# Mutating a minibinder against a thioesterase domain-containing protein

The target was a thioesterase domain-containing protein.

Target sequence: MPISKTKIPNKMLSQDHFSSWLGIEIISVEIGRVKVGMTIRKEMLNSMGKAHGGISYSLADTAFGFSANTHGKYAVSIETSINHIEALEEGDYITAEAVTDVSKKKVGFNIVEVKRGDQLVALFKGVVYRTSKDWE

Starting binder sequence: LAEELQSYIDNPRLPARERLYARIMLDFYQTAAALVDKYSDDPGLRESLERFARRRFEAILRDYRRERQ

Structure prediction before any mutation:
């Protein structure tokens, strides 16, 4: 039975133990646009008392993967990168909102805005390859 | 799009944050264009990339400018 495209992110999260361990939650899902969030915990801090850059990357990467797959086909990452803009503190609630290019072409583009409140704290960029395999 | 983003980067009268966002998007655009060329001969992919990157840059700038007002 084919899965509804907007339910794919919840299915992915239910099977994603890394994202669940981070405390990542889905806030909203639309085709090509997914928003997730998490809280910075003490064990995520570096020696300077700020969140490790990998935490922002992991949240953004999760949003990226969820958004890219809402077109109904398995999408695989080709290249990703992140620019860190503002440091994060213990207790900060951050969101990542991924927007995927809605074209039907084999190569797709994605931008993820990572925010604390209204403040942009990181900008994640990704390129995917859209395979022919359907989500079920 | 590259020339437009470069003009933002080079304009000292624009806020530093807007110039940073332009630099980030230009670097993304150039990297993604190279990947498009590596993985496809479809000229429409370059057009899709340019349209997508422009729309995202405009949205990021609009949100930033609205926050400051």
């Amino acid at each position: 039975m084919p899965i509804s495209k907007t339910k794919i992110p919840n299915k992915m999260l239910s099977q994603d133990h890394f994202s669940s361990w981070l405390g990542i939650e889905i806030i909203s899902v639309e085709i090509g646009r997914v928003k997730v969030g998490m809280t910075i915990r003490k064990e995520m801090l570096n020696s300077m008392g700020k969140a490790h850059g990998g935490i922002s990357y992991s949240l953004a990467d999760t949003a990226f993967g969820f958004s890219a797959n809402t077109h109904g086909k398995y999408a695989v990452s080709i290249e990703t990168s992140i620019n860190h803009i503002e440091a994060l503190e213990e207790g900060d609630y951050i969101t990542a909102e991924a927007v995927t290019d809605v074209s039907k072409k084999k190569v797709g583009f994605n931008i993820v805005e990572v925010k604390r409140g209204d403040q942009l704290v990181a900008l994640f960029k990704g390129v995917v390859y859209r395979t022919s395999k359907d989500w079920e | 799009l590259a020339e437009e983003l470069q003009s933002y980067i080079d304009n000292p009268r624009l806020p530093a944050r807007e110039r940073l966002y332009a630099r980030i998007m230009l670097d993304f655009y150039q990297t993604a264009a190279a990947l498009v060329d590596k993985y496809s001969d479809d000229p429409g992919l370059r057009e899709s990339l340019e349209r997508f990157a422009r729309r995202r840059f405009e949205a990021i700038l609009r949100d930033y400018r609205r926050e400051r007002q």

Nothing was measured: all structures and effects on binding are computed predictions.

## Variant 1: F28Q

F28Q replaced a ring on the binder's second helix that lay against target I111 and K125. It was likely a large setback relative to the starting design, which remained the reference. The variant could not be placed reliably on the target, suggesting that a polar amide was a poor substitute for the ring's hydrophobic surface.

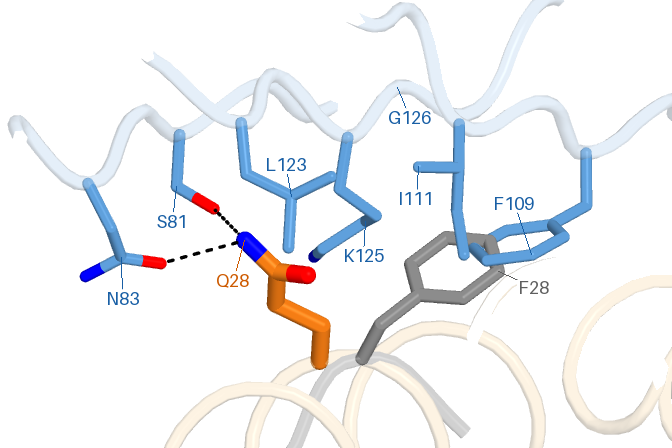
F28Q, with the old side chain in gray, the new one in orange, and target residues including I111 and K125 in blue. These views use one predicted model apiece and draw its polar contacts as dashes; only those that persist from model to model count as bonds in the text.

## Variant 2: R17M

R17M removed a helix 2 arginine that formed a salt bridge with target E86. The mutation was a predicted loss for binding and was dropped. Methionine only grazed target I85, and the missing charge pair probably accounted for the decline.

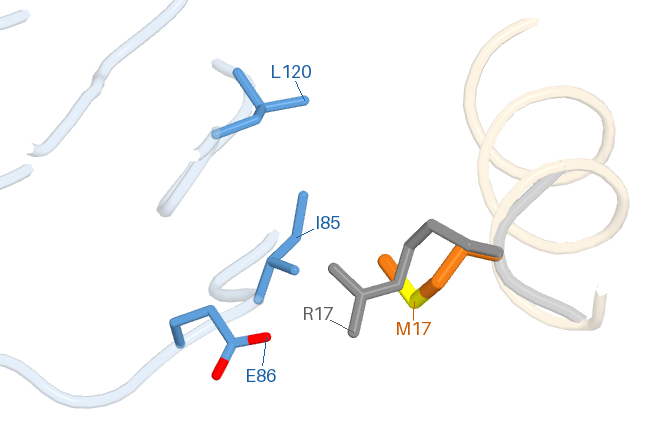
R17M with target I85, E86 and L120.

## Variant 3: F28R, G44D, L45D, E67R

F28R accompanied three mutations in helix 3, where G44 had skimmed target K105, L45 had rested on target K105, V107 and F109, and E67 had met target D118. With these applied, binding was expected to weaken sharply. No dependable binding arrangement emerged. Placing charges at the hydrophobic contacts of binder positions 28 and 45 was a plausible cause, though neither mutation was isolated.

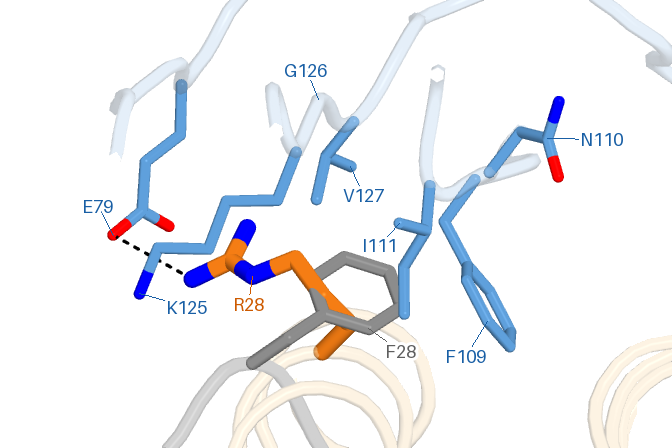
F28R with target residues including F109, I111, K125 and V127.

## Variant 4: R17E, G44D, I60S, E67R

G44D and E67R returned with a charge reversal at R17, the partner of target E86, and a serine replacing I60, which touched target L123 from helix 3. The set was likely a major setback. The binder's placement became uncertain. Repulsion from target E86 and lost hydrophobic cover over target L123 may both have contributed.

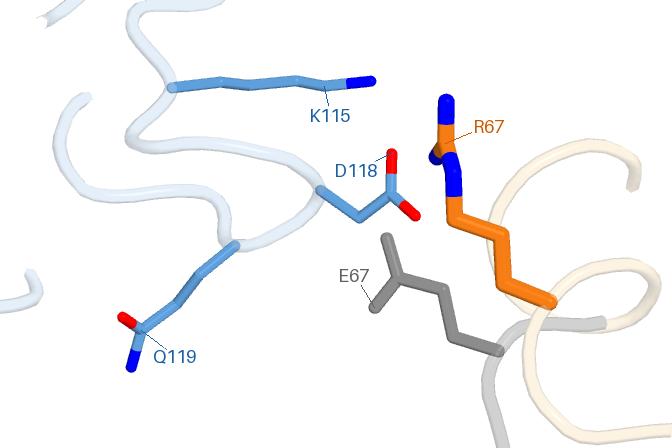
E67R with target K115, D118 and Q119.

## Variant 5: L45Q

L45Q put a neutral amide near the start of helix 3, where leucine had contacted target K105, V107 and F109. It was a large predicted gain for binding and became the reference.

Glutamine stayed against target K105 and V107 and added a hydrogen bond to the V107 backbone. Elsewhere, binder V36 reached target V107 and binder Y39 reached target Y129. Glutamine probably suited this spot, where a target loop joins a strand, because it could keep some packing while satisfying an exposed backbone group.

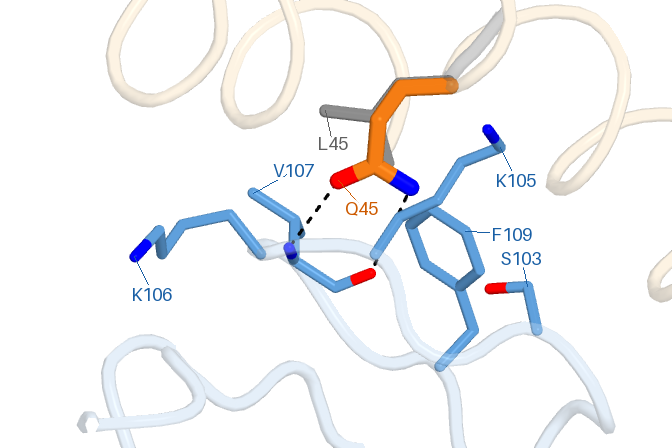
L45Q with target S103, K105, K106, V107 and F109.

## Variant 6: I24V, Q45M, S48M, F52M

I24V shortened a side chain lying on target N83, L123 and K125. Methionines replaced the hydrogen-bonding Q45, the lightly engaged S48, and F52, which spanned target V99 to D101 and F109 to I111. With these applied, binding was predicted to fall far below that of the L45Q reference.

The binder shifted on the target. Its M45 touched target F109 without a backbone bond, M52 kept only target I111, V24 made glancing contacts and M48 had no steady partner. New contacts from binder Y21 to target I85 and E86 apparently could not compensate.

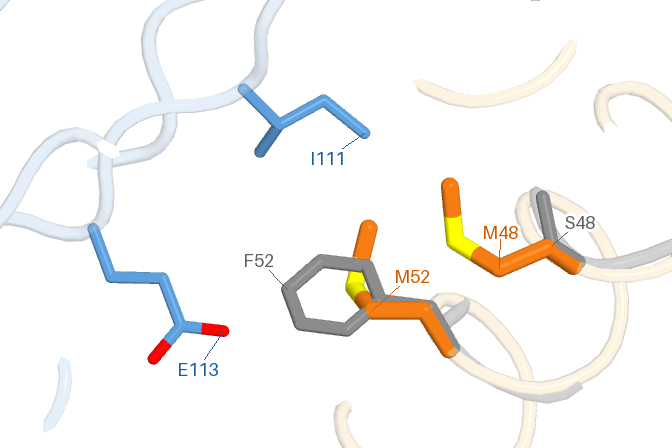
F52M and S48M with target I111 and E113, the old binder superimposed on the new pose.

## Variant 7: P15D

P15D changed a binder loop residue that had no lasting contact with the target. It was likely a wash, and the reference stood. Aspartate found no partner either, consistent with a position outside the interface.

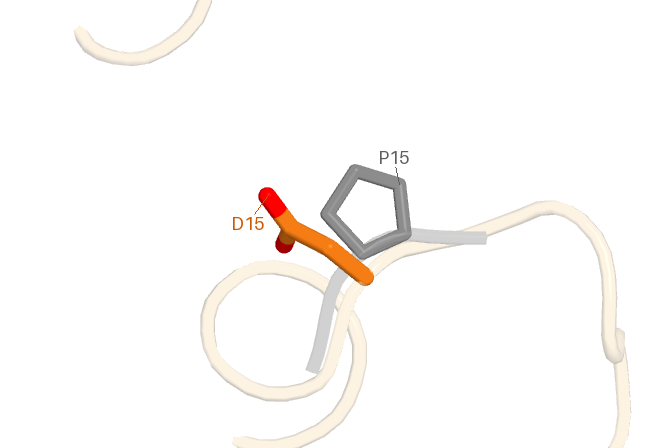
P15D, with no target residue near enough to show.

## Variant 8: M25I, Q45D, R46M, I60L

These mutations altered M25, which lay on target I111, Q45 at the target backbone, the noncontacting R46, and I60 against target E113 and L123. Together they were a heavy predicted loss for binding. D45 formed a salt bridge with target K105 but lacked the backbone bond, I25 only brushed target I111, and L60 retained target L123. The new charge pair seemed insufficient to offset what was lost.

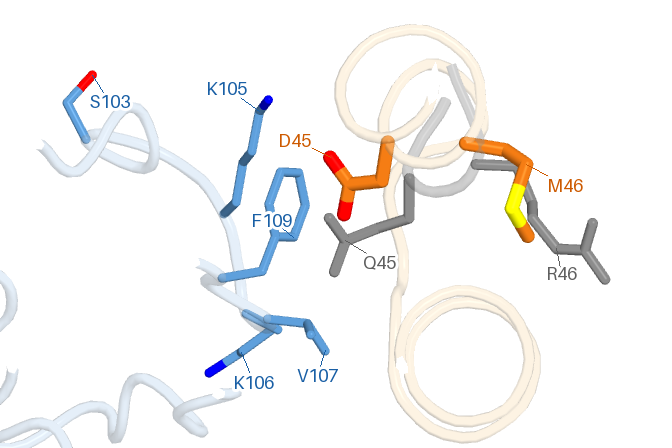
Q45D and R46M with target residues including K105, V107 and F109.

## Variant 9: L20R

L20R replaced a helix 2 leucine with no stable target contact. When it was applied, binding was expected to persist about unchanged, so the reference was kept. Arginine hydrogen-bonded to the backbone of target H84, and binder Q45 gained a bond to the target K106 backbone, while binder T31 left target E79. The added contacts did not explain the flat result.

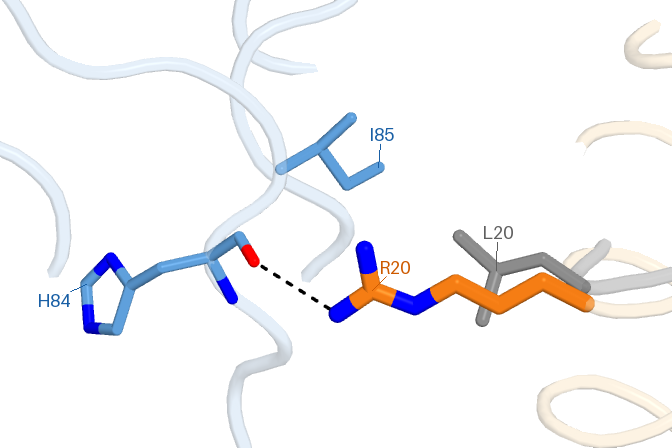
L20R with target H84 and I85.

## Variant 10: P15D, L20R, R46M, A53L

P15D and L20R were combined with R46M and A53L in helix 3, all at positions without steady target contact. The combination was likely an improvement, and all four joined L45Q in the new reference.

L53 reached target I111, R20 bonded to the target H84 backbone, and binder F28 gained contact with target V127. D15 and M46 stayed unengaged. Since P15D and L20R had each been neutral alone, extra hydrophobic packing by L53 was an appealing explanation, but R46M or a joint effect could not be excluded.

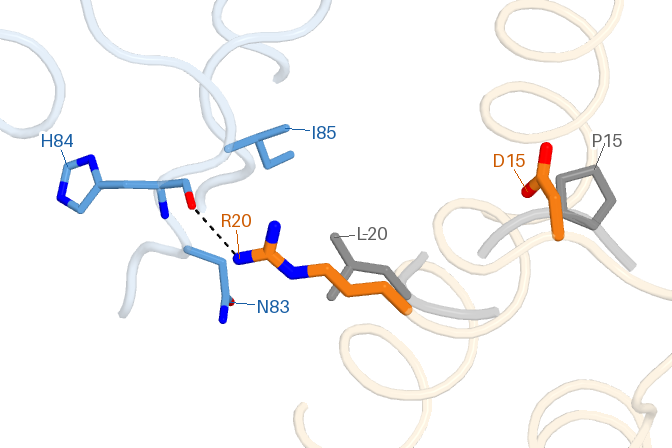
L20R and P15D with target N83, H84 and I85.

## Variant 11: Q45D

Q45D alone replaced the glutamine, which now touched target K105, V107 and F109 and bonded to the backbone of target K106 and V107. It was a predicted loss for binding. Aspartate kept only the contact with target K105. Shorter, and unable to donate a hydrogen bond from its charged side chain, it probably could not engage the backbone as glutamine had.

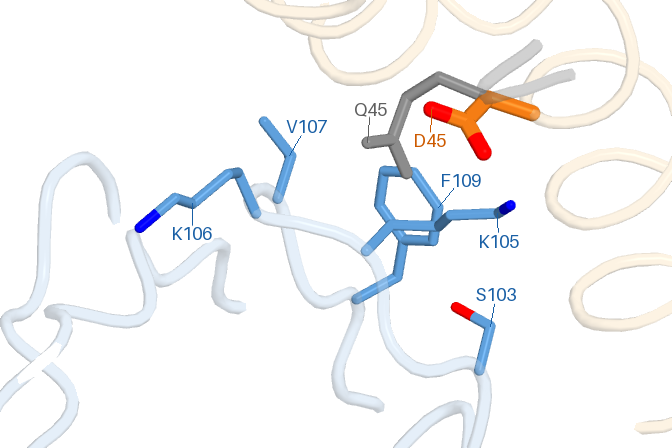
Q45D with target residues including K105, K106 and V107.

## Variant 12: M25V, Y39L, G44E, S48I

Before these mutations, M25 rested on target I111 and Y39 on target I78 and Y129, while G44 and S48 skirted the loop around target K105. With all four applied, binding was expected to weaken greatly.

E44 paired with target K105, I48 met target S103, K105 and F109, and V25 retained target I111. However, L39 traded the tyrosine's partners for target V107, and binder F52 lost target I111. Those aromatic contacts may have mattered more than the additions at the loop.

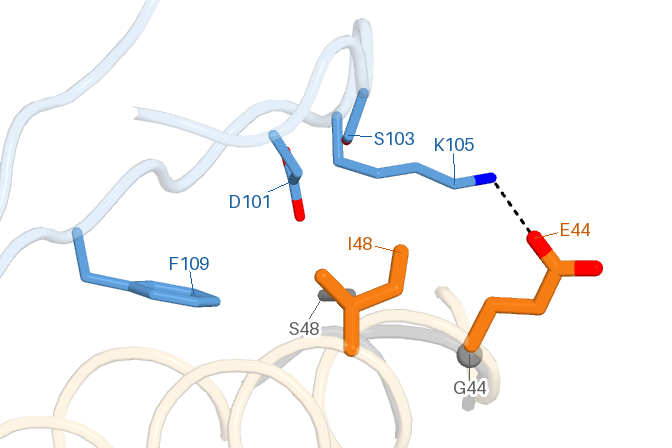
S48I and G44E with target D101, S103, K105 and F109.

## Variant 13: I24L, Y39G, L53E, I60V

This set changed I24 and I60, both on target L123, along with Y39 on target I78 and Y129 and L53 on target I111. It was likely a severe setback. No trustworthy complex was obtained. Glycine removed a ring and tends to destabilize helices, while glutamate brought charge to a hydrophobic contact, so either might have contributed.

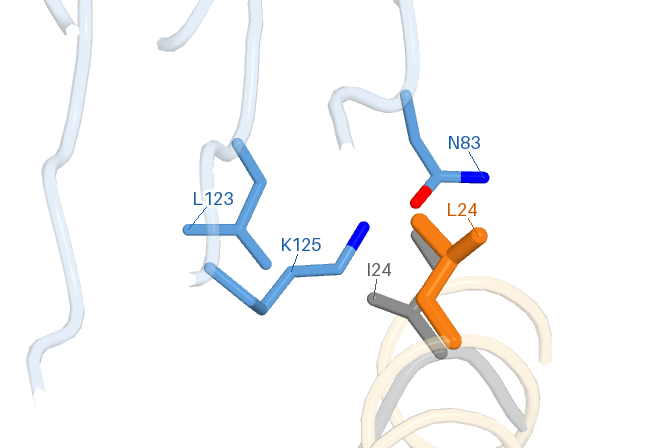
I24L with target N83, L123 and K125, the variant superimposed on the earlier pose.

## Variant 14: E67A

E67A trimmed a residue near the end of helix 3 that only grazed target D118, Q119 and L120. It was predicted to be binding-neutral and was not adopted. Alanine made no persistent contact, suggesting that those peripheral touches added little.

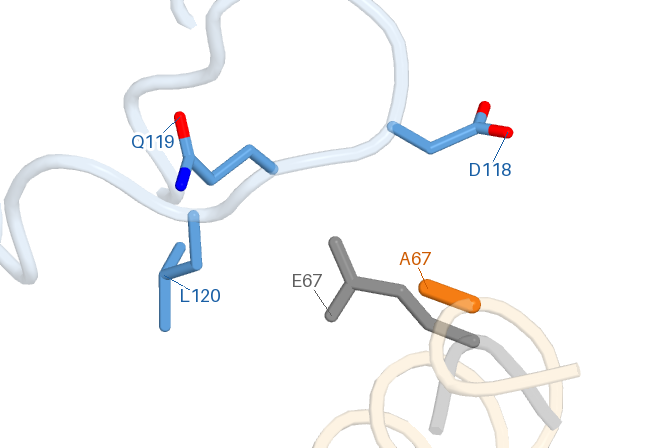
E67A with target D118, Q119 and L120.

## Variant 15: A32K, L49A, L53F, I60L

Of the residues mutated here, A32 and L49 sat on target F109, L53 on target I111, and I60 on target E113 and L123. With the set applied, modelled binding weakened markedly. K32, A49 and F53 all touched target F109, and L60 kept its predecessor's partners. The largely preserved contacts explained little, although a lysine and resized neighbors may have fitted poorly around the target's ring.

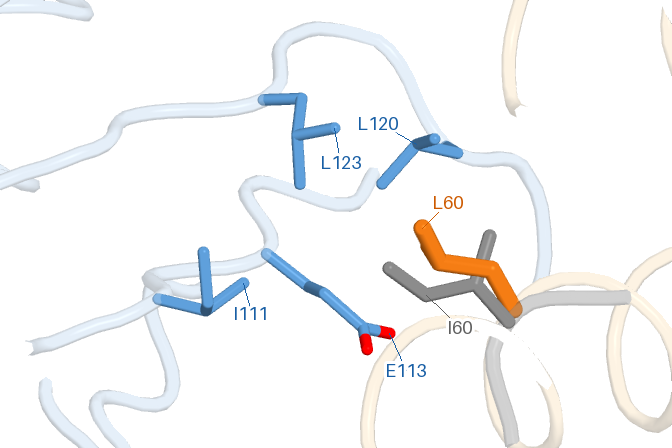
I60L with target I111, E113, L120 and L123.

## Variant 16: I24T, A32Y, L35W, R56L

Large rings replaced A32, over target F109, and L35, over target I78, E79 and V127. I24T altered the contact with target N83, L123 and K125, and R56L removed the salt-bridge partner of target E113. The variant was likely a large setback. Its position on the target was unresolved, perhaps through crowding along helix 2 combined with the missing charge pair.

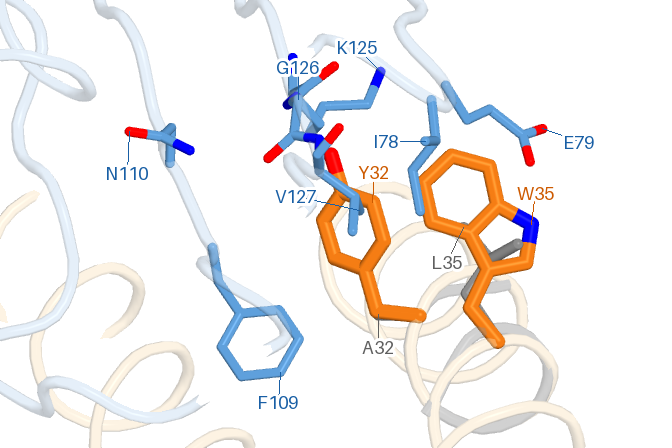
L35W and A32Y with target residues including I78, F109 and V127, the variant superimposed on the earlier pose.

## Variant 17: L1M, R20L, M25I, K38E

L1M and K38E changed noncontacting residues, whereas R20 had bonded to target H84 and M25 had lain on target I111. The set was computed to be binding-neutral and was not carried forward. L20 lost the bond, I25 merely skimmed target I111, and M1 and E38 found no partners. The R20 bond thus appeared dispensable, and M25I looked less likely to have driven the decline in variant 8.

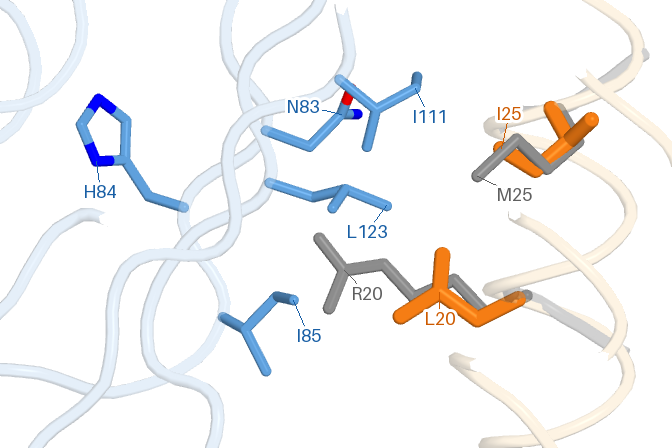
R20L and M25I with target residues including H84, I111 and L123.

## Variant 18: T31H, Q45V, F52N, E67N

These mutations replaced T31, next to target E79, the backbone-bonding Q45, the broad F52 contact around target V99 and F109, and the peripheral E67. When they were applied, binding was expected to weaken substantially.

The binder moved, and H31 hydrogen-bonded to target K125. V45 scarcely reached target F109, and neither asparagine held a contact. As in variant 6, losing both Q45 and F52 coincided with a shift, suggesting that they helped to seat helix 3.

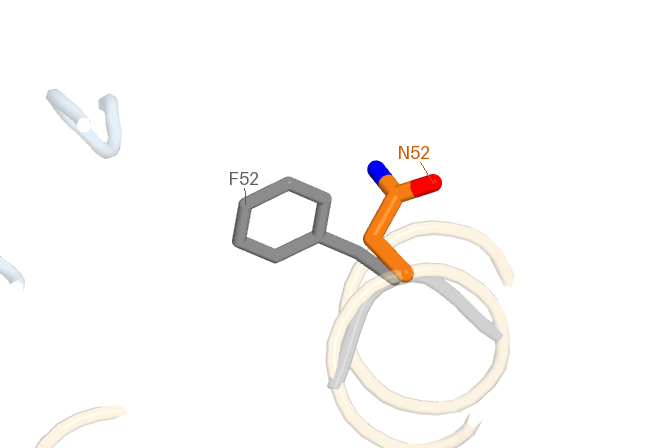
F52N, with the old binder superimposed on the new pose and no target residue near enough to show.

## Variant 19: Y39F, Q45K, R56H, I60E

Q45K came with mutations of Y39, which touched target I78 and Y129, and of R56 and I60, which both met target E113. This was likely a major setback. F39 kept only target I78, and K45 brushed target K105 without backbone bonds. H56 touched target I111 and E113 but made no salt bridge, while E60 put a negative charge near that same glutamate. Lost polar bonds and added repulsion probably acted together.

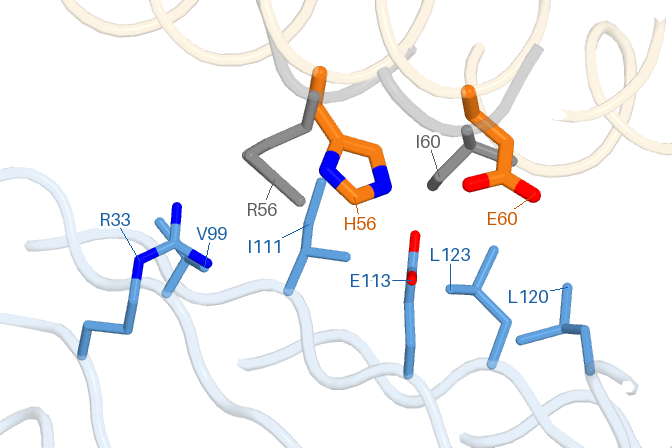
R56H and I60E with target residues including I111, E113 and L123.

## The resulting design

The best design overall was variant 10, carrying P15D, L20R, L45Q, R46M and A53L. It was predicted to bind far better than the start, with a confidently modelled interface.

Final binder sequence: LAEELQSYIDNPRLDARERRYARIMLDFYQTAAALVDKYSDDPGQMESLERFLRRRFEAILRDYRRERQ

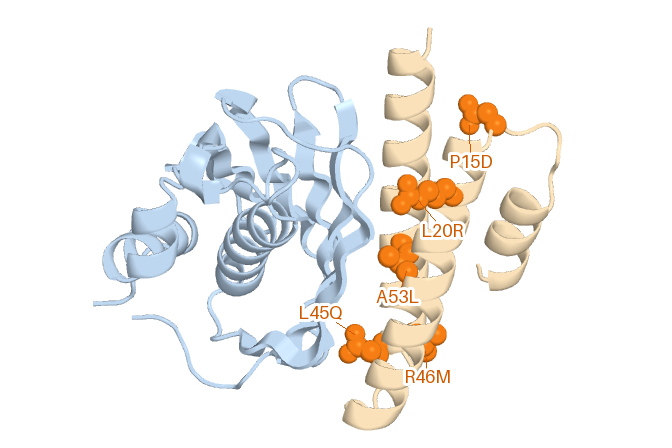
The final complex, with the target in pale blue, the binder in pale orange and side chains that differ from the start as orange spheres.

## What the predictions favored

The predictions favored hydrophobic cover over the target's strands, especially target F109, I111, L123 and V127. The binder supplied it with aromatic F28, Y39 and F52, aliphatic I24, L35, L49, L53 and I60, and a small A32. Of these, only F28 was mutated alone, so the other preferences were less certain.

At the edges, they favored glutamine at binder position 45 for the backbone of target K106 and V107, and arginine at binder position 17 for target E86. The best design also kept salt bridges from binder D42, R56 and D63 to target K105, E113 and K115, respectively. Binder positions 15, 20 and 67 tolerated the single mutations tried.

The clearest things to avoid in the binder were a polar replacement for F28, aspartate at 45 and loss of the positive charge at 17. Combined mutations also argued against removing the rings at 39 and 52, adding bulk at 32 and 35, and placing acids at 53 or 60. An extra hydrogen bond or salt bridge did not rescue predicted binding when these central contacts were disturbed.